The target is a nuclear transport factor 2 family protein from Fodinicola feengrottensis. Its binding site runs along one face of a helix and extends onto neighbouring strands and loops, with a hydrophobic middle and charged edges.

Target sequence: MRGFEAFWSRPDATLVAPILTDDVVGHWAGTAEPVRGKVDYVGCIAALLEALPDVRLTVAESASSGDFSFVRWIMQATGRRGPFEISGIDRIHTVEGLVDENHVIVDTRPHSTTAPASPSPGRNNVELATPTHRWGAKLS

The starting design is a minibinder of 79 residues in three helices: PSAAFFYFLYLIFYIIIYNDTDDEEEAESLAEEFLELAKEELGDEDFDPNDPEDAKKYWDLAGSLAKDFLRKIYERLAQ

Binder helix 1 lies against target W28, C44, L48, F84 and I86, while binder helix 3 follows the target helix from V39 to A51. All the complexes described here are models, and the binding outcomes are predicted from them rather than measured. Each round makes one or more swaps in the baseline, the best binder so far, and is compared with it.

## Round 1

What happens when the binder takes A4→G and N19→Y, near opposite ends of helix 1?

It is predicted to bind more tightly, and both swaps enter the baseline. N19 touches target F84 and P110 and makes a backbone hydrogen bond to R81. Y19 gives up that bond but also reaches target I86, plausibly because a ring covers this hydrophobic patch better. G4 loses alanine's backbone hydrogen bond to target W28 and only grazes P34 and V35, while binder Y7 moves toward target A32 and E33. Neither swap can be credited alone.

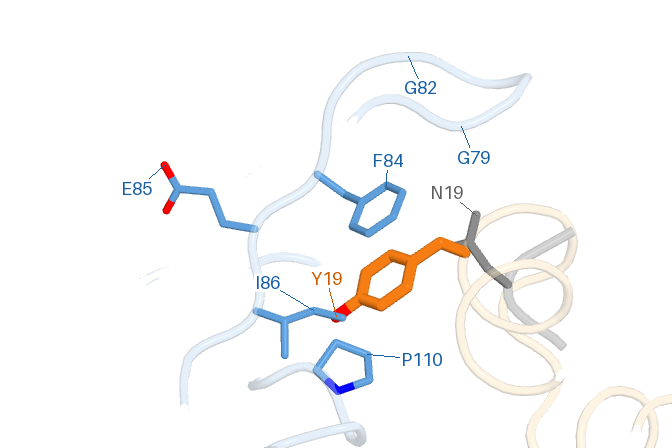
N19→Y beside target F84, I86 and P110, with the old side chain gray, the new one orange and target residues blue. The close-ups each come from a single predicted structure, whose polar contacts are dashed; the text goes by what most predictions agree on, which may be fewer bonds.

## Round 2

How does I12→V, in the middle of helix 1, affect the design?

Predicted binding is stronger, so V12 is carried forward. Isoleucine rests against target A47 and L48, whereas valine, one carbon smaller, keeps only L48. The shorter side chain may let the helices settle together more comfortably, though the contacts alone do not explain the gain.

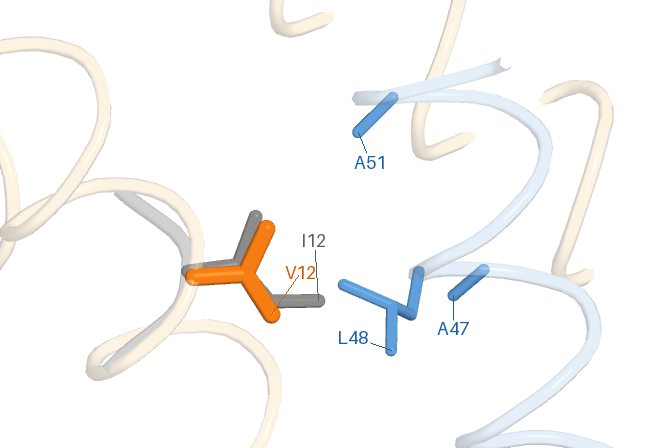
I12→V with target A47, L48 and A51.

## Round 3

What follows from F5→Y and Y19→R in helix 1, together with A62→W and Y74→G in helix 3?

This variant is expected to be a much weaker binder. R19 keeps target F84 but loses I86, and G74 has no ring to lay against target R80. Y5 still meets target G43 and C44, and W62 meets G43, both with added bulk. A salt bridge forms between binder K67 and target E50. Lost packing and crowding could both contribute.

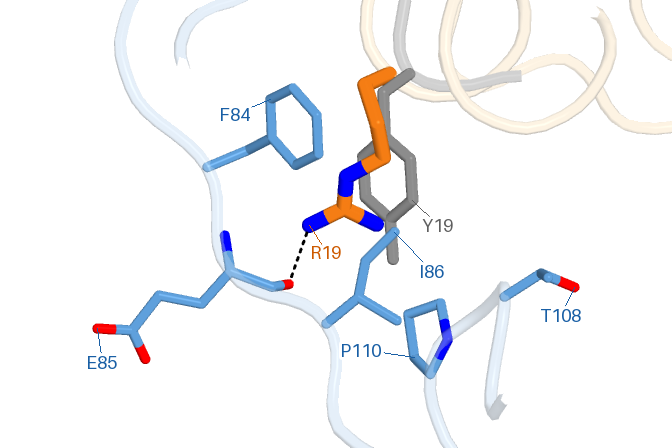
Y19→R near target F84, I86 and P110.

## Round 4

What does W59→L do on helix 3?

The swap is expected to reduce affinity. Tryptophan touches target V39 and V42 and hydrogen bonds to the V39 backbone. Leucine, whose side chain cannot donate such a bond, sits against target V42 and A46. Losing the hold on V39, with nothing nearby to compensate, is a likely cost.

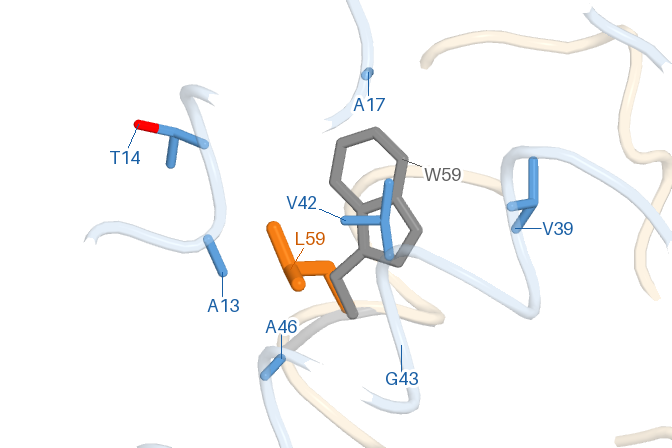
W59→L among target V39, V42, G43 and A46.

## Round 5

How does the binder fare with K67→M and L70→F, a turn apart on helix 3?

It is predicted to bind far more weakly. M67 lies against target E50, which lysine only brushes, and F70 keeps leucine's contact with target A51. Removing a positive charge near glutamate may hurt, or the rigid ring may fit poorly. Binder S2 also loses its backbone hydrogen bond to target D40, but no single cause stands out.

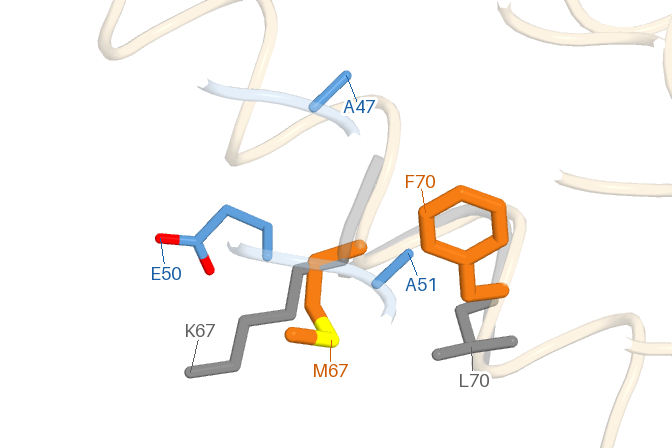
L70→F and K67→M opposite target A47, E50 and A51.

## Round 6

What is the effect of A62→T on helix 3?

Predicted binding is weaker. Alanine sits directly on target G43, where the absence of a side chain allows a close approach. Threonine makes only glancing contact with target G43 and A47, suggesting that its branched, partly polar side chain cannot nest in the same way.

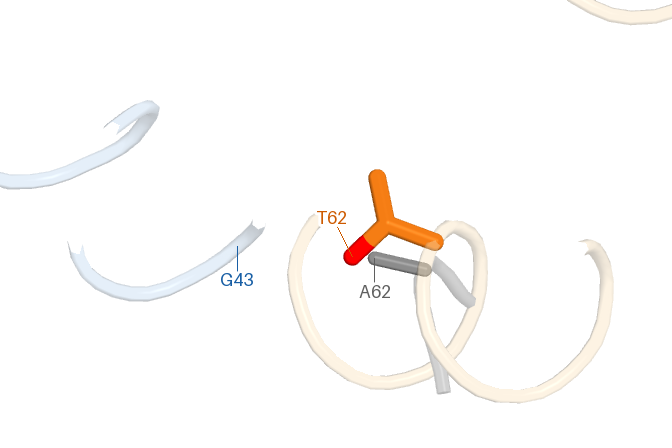
A62→T facing target G43.

## Round 7

What comes of E28→A and L35→Y, both on helix 2?

Predicted binding is about the same, and the baseline stays. Neither position holds a lasting contact with the target before or after the swaps, which probably explains why removing a charge and adding a ring matter so little.

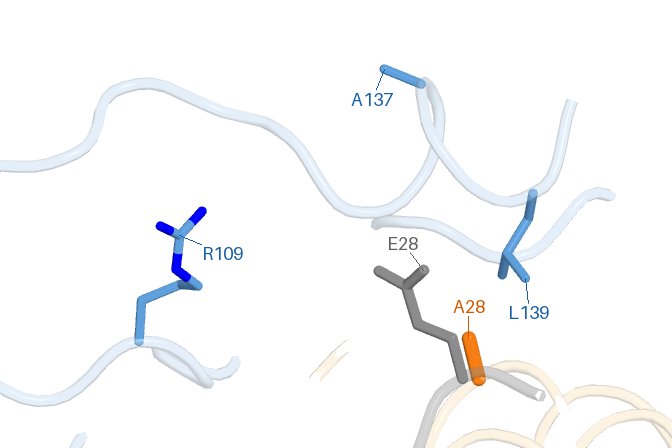
E28→A with target R109, A137 and L139.

## Round 8

Suppose helix 1 takes I16→F and T21→I while helix 3 takes A62→S and Y74→W. What results?

The design is expected to be a far weaker binder. In the baseline, I16 touches target L52, T21 skims R81, A62 meets G43 and Y74 leans on R80. The variant cannot be placed reliably on the target, so its contacts are unknown and no swap can be singled out.

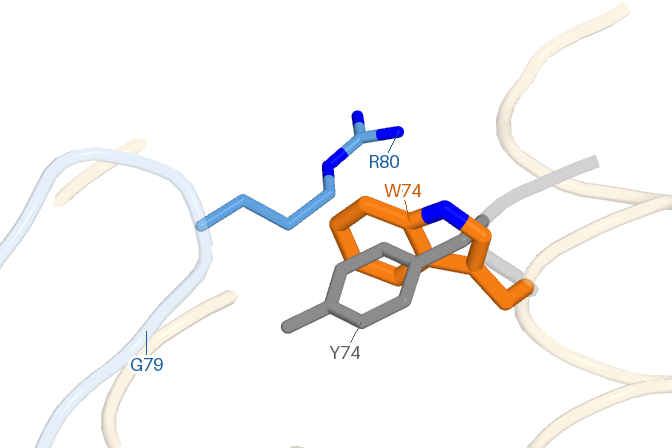
Y74→W near target G79 and R80, with the variant laid onto the earlier design's pose.

## Round 9

What happens with G4→T, L11→P and D20→E in helix 1, plus A62→G in helix 3?

Together they are expected to reduce affinity sharply. The binder shifts on the target. T4 gains a hydrogen bond to target D40, E20 forms a salt bridge with target R81 in place of aspartate's with R80, and G62 loses target G43. P11 still touches target W28 and adds T31, but proline disrupts helical hydrogen bonding and glycine adds flexibility, so less stable helices are one possible explanation.

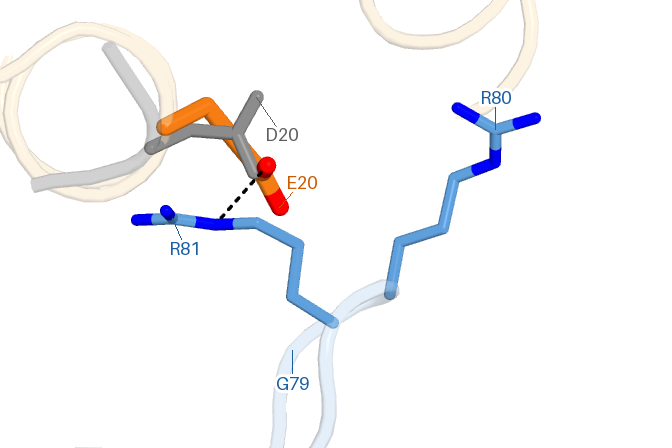
D20→E beside target G79, R80 and R81, with the old binder laid onto the new pose.

## Round 10

How do F8→I on helix 1 and E28→K on helix 2 change matters?

The binder is predicted to bind more weakly. F8 spans target W28, C44 and L48, but the shorter I8 no longer reaches L48. Binder Y7 also moves back toward target W28. Position 28 stays off the interface, which makes F8→I the likelier cause, although this pair cannot establish it.

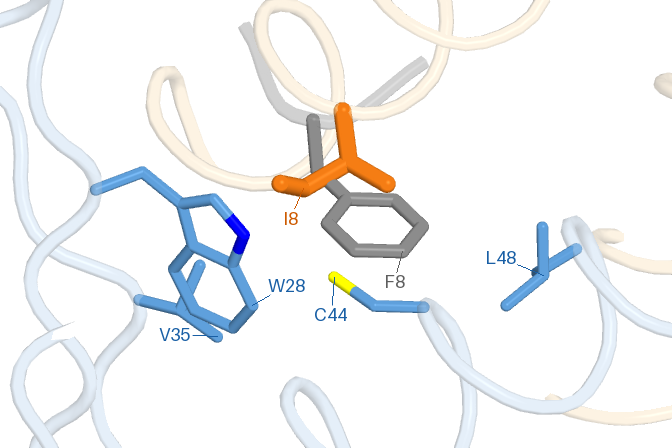
F8→I among target W28, V35, C44 and L48.

## Round 11

What is the result of S2→R and D22→N in the loops, Y7→I in helix 1 and Y74→V in helix 3?

Predicted binding is much weaker. R2 replaces serine's hydrogen bonds to target D40 with a salt bridge, and I7 keeps target T31 and E33 while trading A32 for L139. At the other end, N22 loses the salt bridge to target R81 and V74 hardly reaches R80. A looser hold on these arginines may be part of the cost.

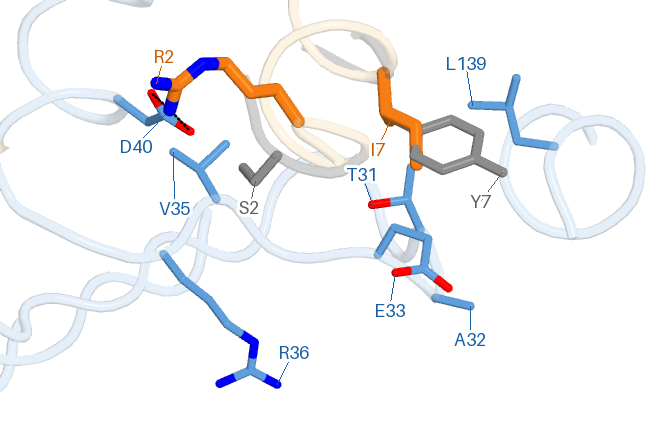
Y7→I and S2→R with target T31, A32, E33, D40 and L139.

## Round 12

Where do F5→Q in helix 1 and L77→N in helix 3 leave the design?

It is predicted to bind far more weakly. Baseline F5 covers target G43 and C44, while L77 only grazes target R80. No dependable arrangement emerges for the variant. Replacing a well-seated ring with a polar amide seems the more damaging change, but that remains an inference.

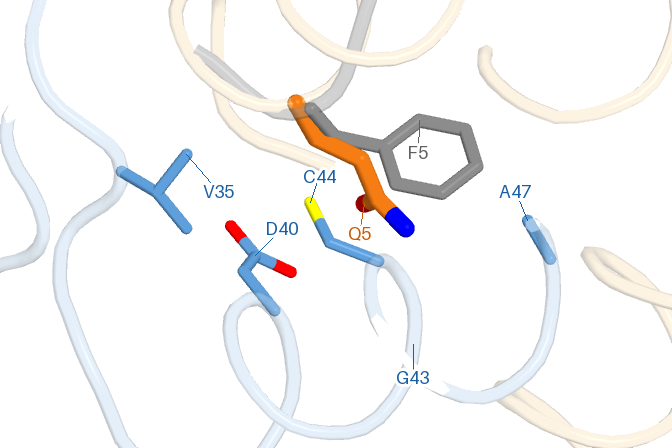
F5→Q near target D40, G43, C44 and A47.

## Round 13

What does Y7→D do by itself on helix 1?

Predicted affinity is essentially unchanged, and the baseline keeps Y7. Tyrosine lies along target T31, A32 and E33. Aspartate retains T31 and hydrogen bonds to the backbone of A32 and E33, so this target loop appears to accept polar bonding in exchange for ring packing.

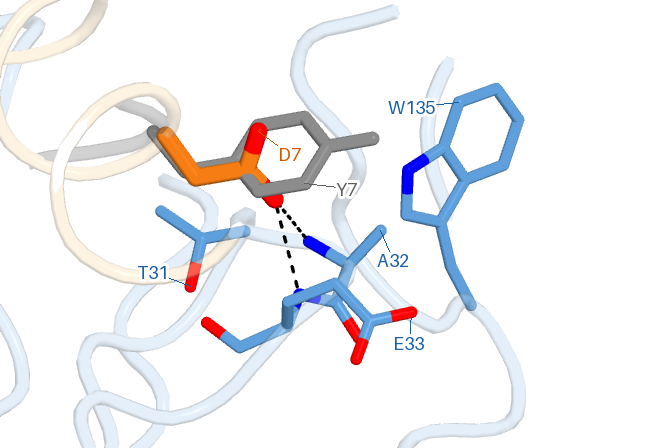
Y7→D alongside target T31, A32 and E33.

## Round 14

How does the design respond to E25→D and E28→R in helix 2, with K67→H and L70→I in helix 3?

It is expected to bind about as well, and the swaps are not kept. Positions 25 and 28 remain off the interface. H67 brushes target E50 as lysine does, and I70 preserves the contact with target A51. Similar contacts are consistent with the similar outcome.

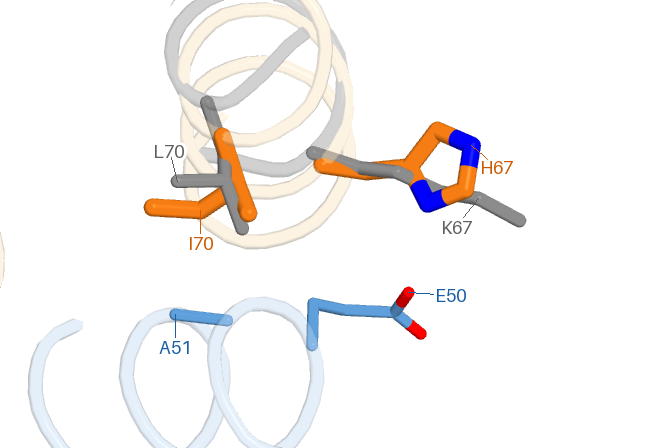
L70→I and K67→H facing target E50 and A51.

## Round 15

What happens when F8→I is made alone?

The swap is expected to reduce affinity. As in round 10, isoleucine keeps target W28 and C44 but loses L48. Binder L11 also slips off target W28. This round isolates position 8 and suggests that the breadth of the phenyl ring is useful for bridging the hydrophobic middle of the site.

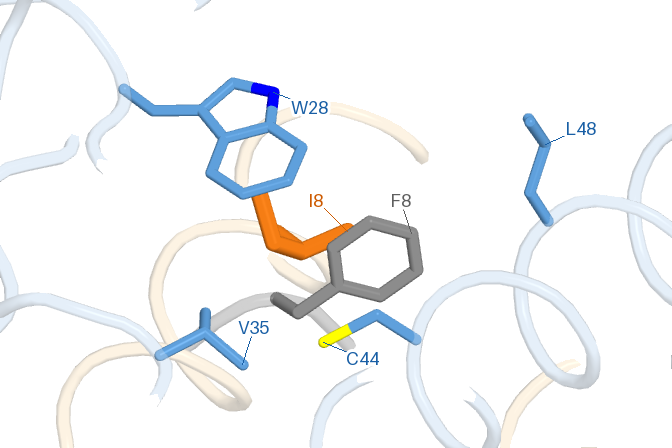
F8→I beside target W28, C44 and L48.

## Round 16

What follows from Y7→L and Y18→Q, both on helix 1?

The variant is expected to be a much weaker binder. L7 retains target T31, A32 and E33, while Q18 loses tyrosine's faint contacts with target T108, P110 and H111. Elsewhere, binder I15 leaves target F84 and binder Y58 loses its packing against target D40. The modest local changes do not readily explain so large a drop.

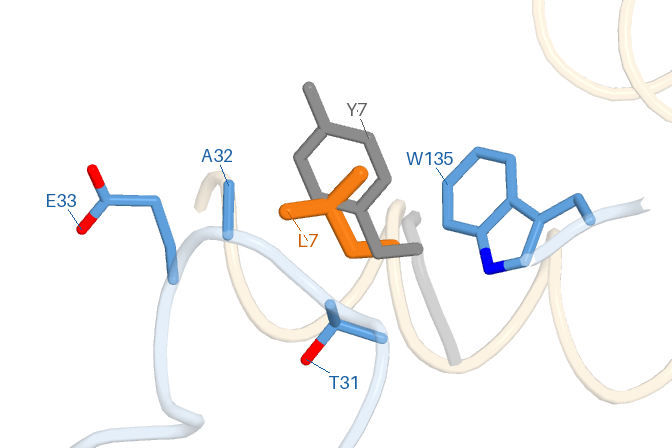
Y7→L with target T31, A32, E33 and W135.

## Round 17

What comes of S2→N in the opening loop, L11→I in helix 1, and Y58→M and W59→G in helix 3?

The combination is expected to enhance affinity, and all four swaps join the baseline. N2 keeps the backbone hydrogen bond to target D40, though serine's side-chain bond is gone. I11 holds target W28 and adds W135. M58 keeps target V39 and exchanges D40 for G43.

G59 gives up tryptophan's hold on target V39, as leucine does in round 4, but here binder F47 comes into contact with V39, and binder F5 gains target D40. This repacking may offset the missing ring. It does not show that glycine is helpful by itself.

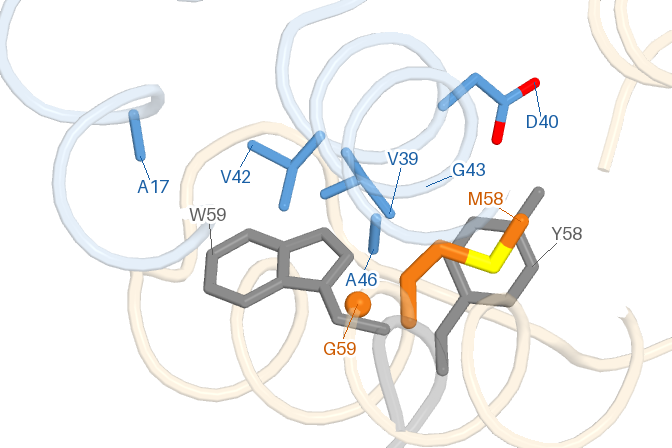
W59→G and Y58→M near target V39, D40, V42 and G43.

## Round 18

How does the binder fare with F5→W in helix 1, E24→D in helix 2, and A55→V and L70→M in helix 3?

Predicted binding hardly changes, so the baseline stands. W5 keeps phenylalanine's contacts and hydrogen bonds to the backbone of target G43. V55 settles against target K38, V39 and V42, and M70 retains target A51. Binder D24 and E28 form salt bridges with target R134. The added contacts bring no evident gain, perhaps partly because exposed polar groups already interact well with water.

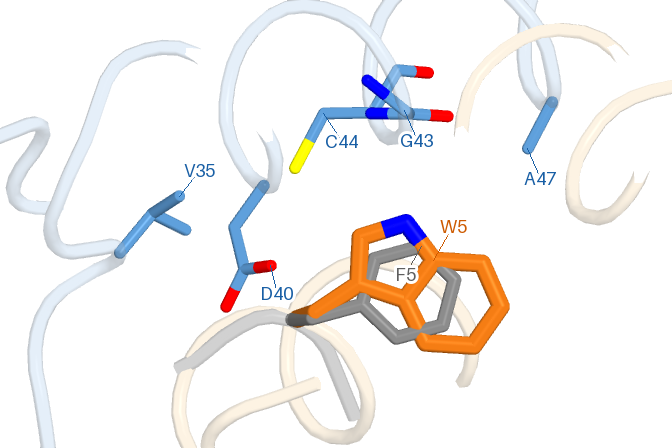
F5→W beside target D40, G43 and C44.

## Round 19

What is the effect of A62→V on helix 3?

The design is predicted to bind far more weakly. Valine keeps target G43 and adds A47, but binder M58 loses target G43 and binder I15 loses target F84. Along with the threonine result in round 6, this suggests that a branched side chain here disturbs the close fit of the helices.

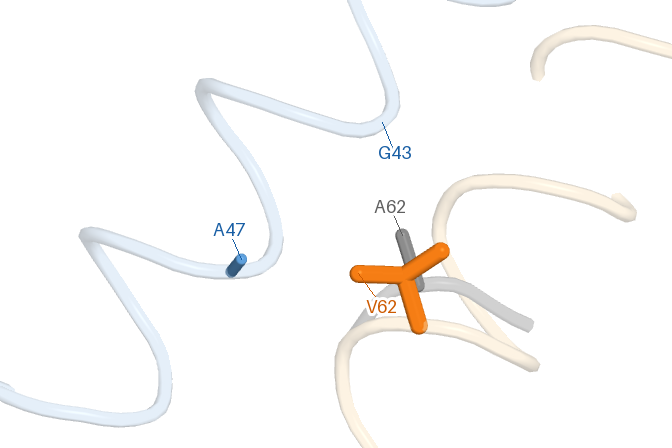
A62→V opposite target G43 and A47.

## The resulting design

The best design overall is the baseline from round 17, carrying S2→N, A4→G, L11→I, I12→V, N19→Y, Y58→M and W59→G. It is predicted to bind far more tightly than the starting design, and its interface is modelled with confidence.

Its sequence: PNAGFFYFLYIVFYIIIYYDTDDEEEAESLAEEFLELAKEELGDEDFDPNDPEDAKKMGDLAGSLAKDFLRKIYERLAQ

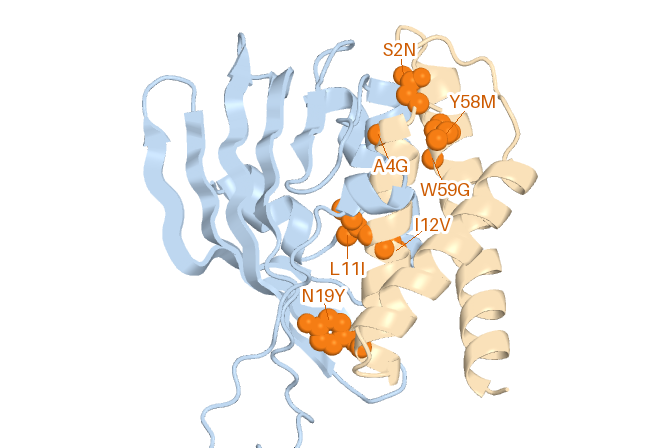
The whole final complex, with the target pale blue, the binder pale orange and side chains that differ from the start as orange spheres.

## What this target wants from a binder

The predictions favor a hydrophobic face on binder helix 1. Single swaps support phenylalanine over isoleucine at position 8, spanning target W28, C44 and L48, and valine over isoleucine at position 12. Combined swaps point less directly to a ring at position 5 over target G43 and C44, I11 against target W28 and W135, and Y19 alongside I15 on target F84 and I86.

On helix 3, they favor a small alanine at position 62 opposite target G43, with a nonaromatic hydrophobic residue at position 70 against target A51. Target V39 stays covered in the favored models, by binder Y58 and W59 or by M58 and F47. At the edges, those models pair binder D20 and D22 with target R80 and R81, rest Y74 on R80, and hydrogen bond position 2 to target D40. Binder position 7 accepts tyrosine or aspartate, and the tested positions on helix 2 appear tolerant.

The predictions argue against branching at position 62, isoleucine at position 8, and swapping W59 for leucine alone. With less certainty, because the swaps come in groups, they also disfavor proline within helix 1, an amide at position 5, an aliphatic residue at position 7, and removing the side chains that hold the target's R80 and R81.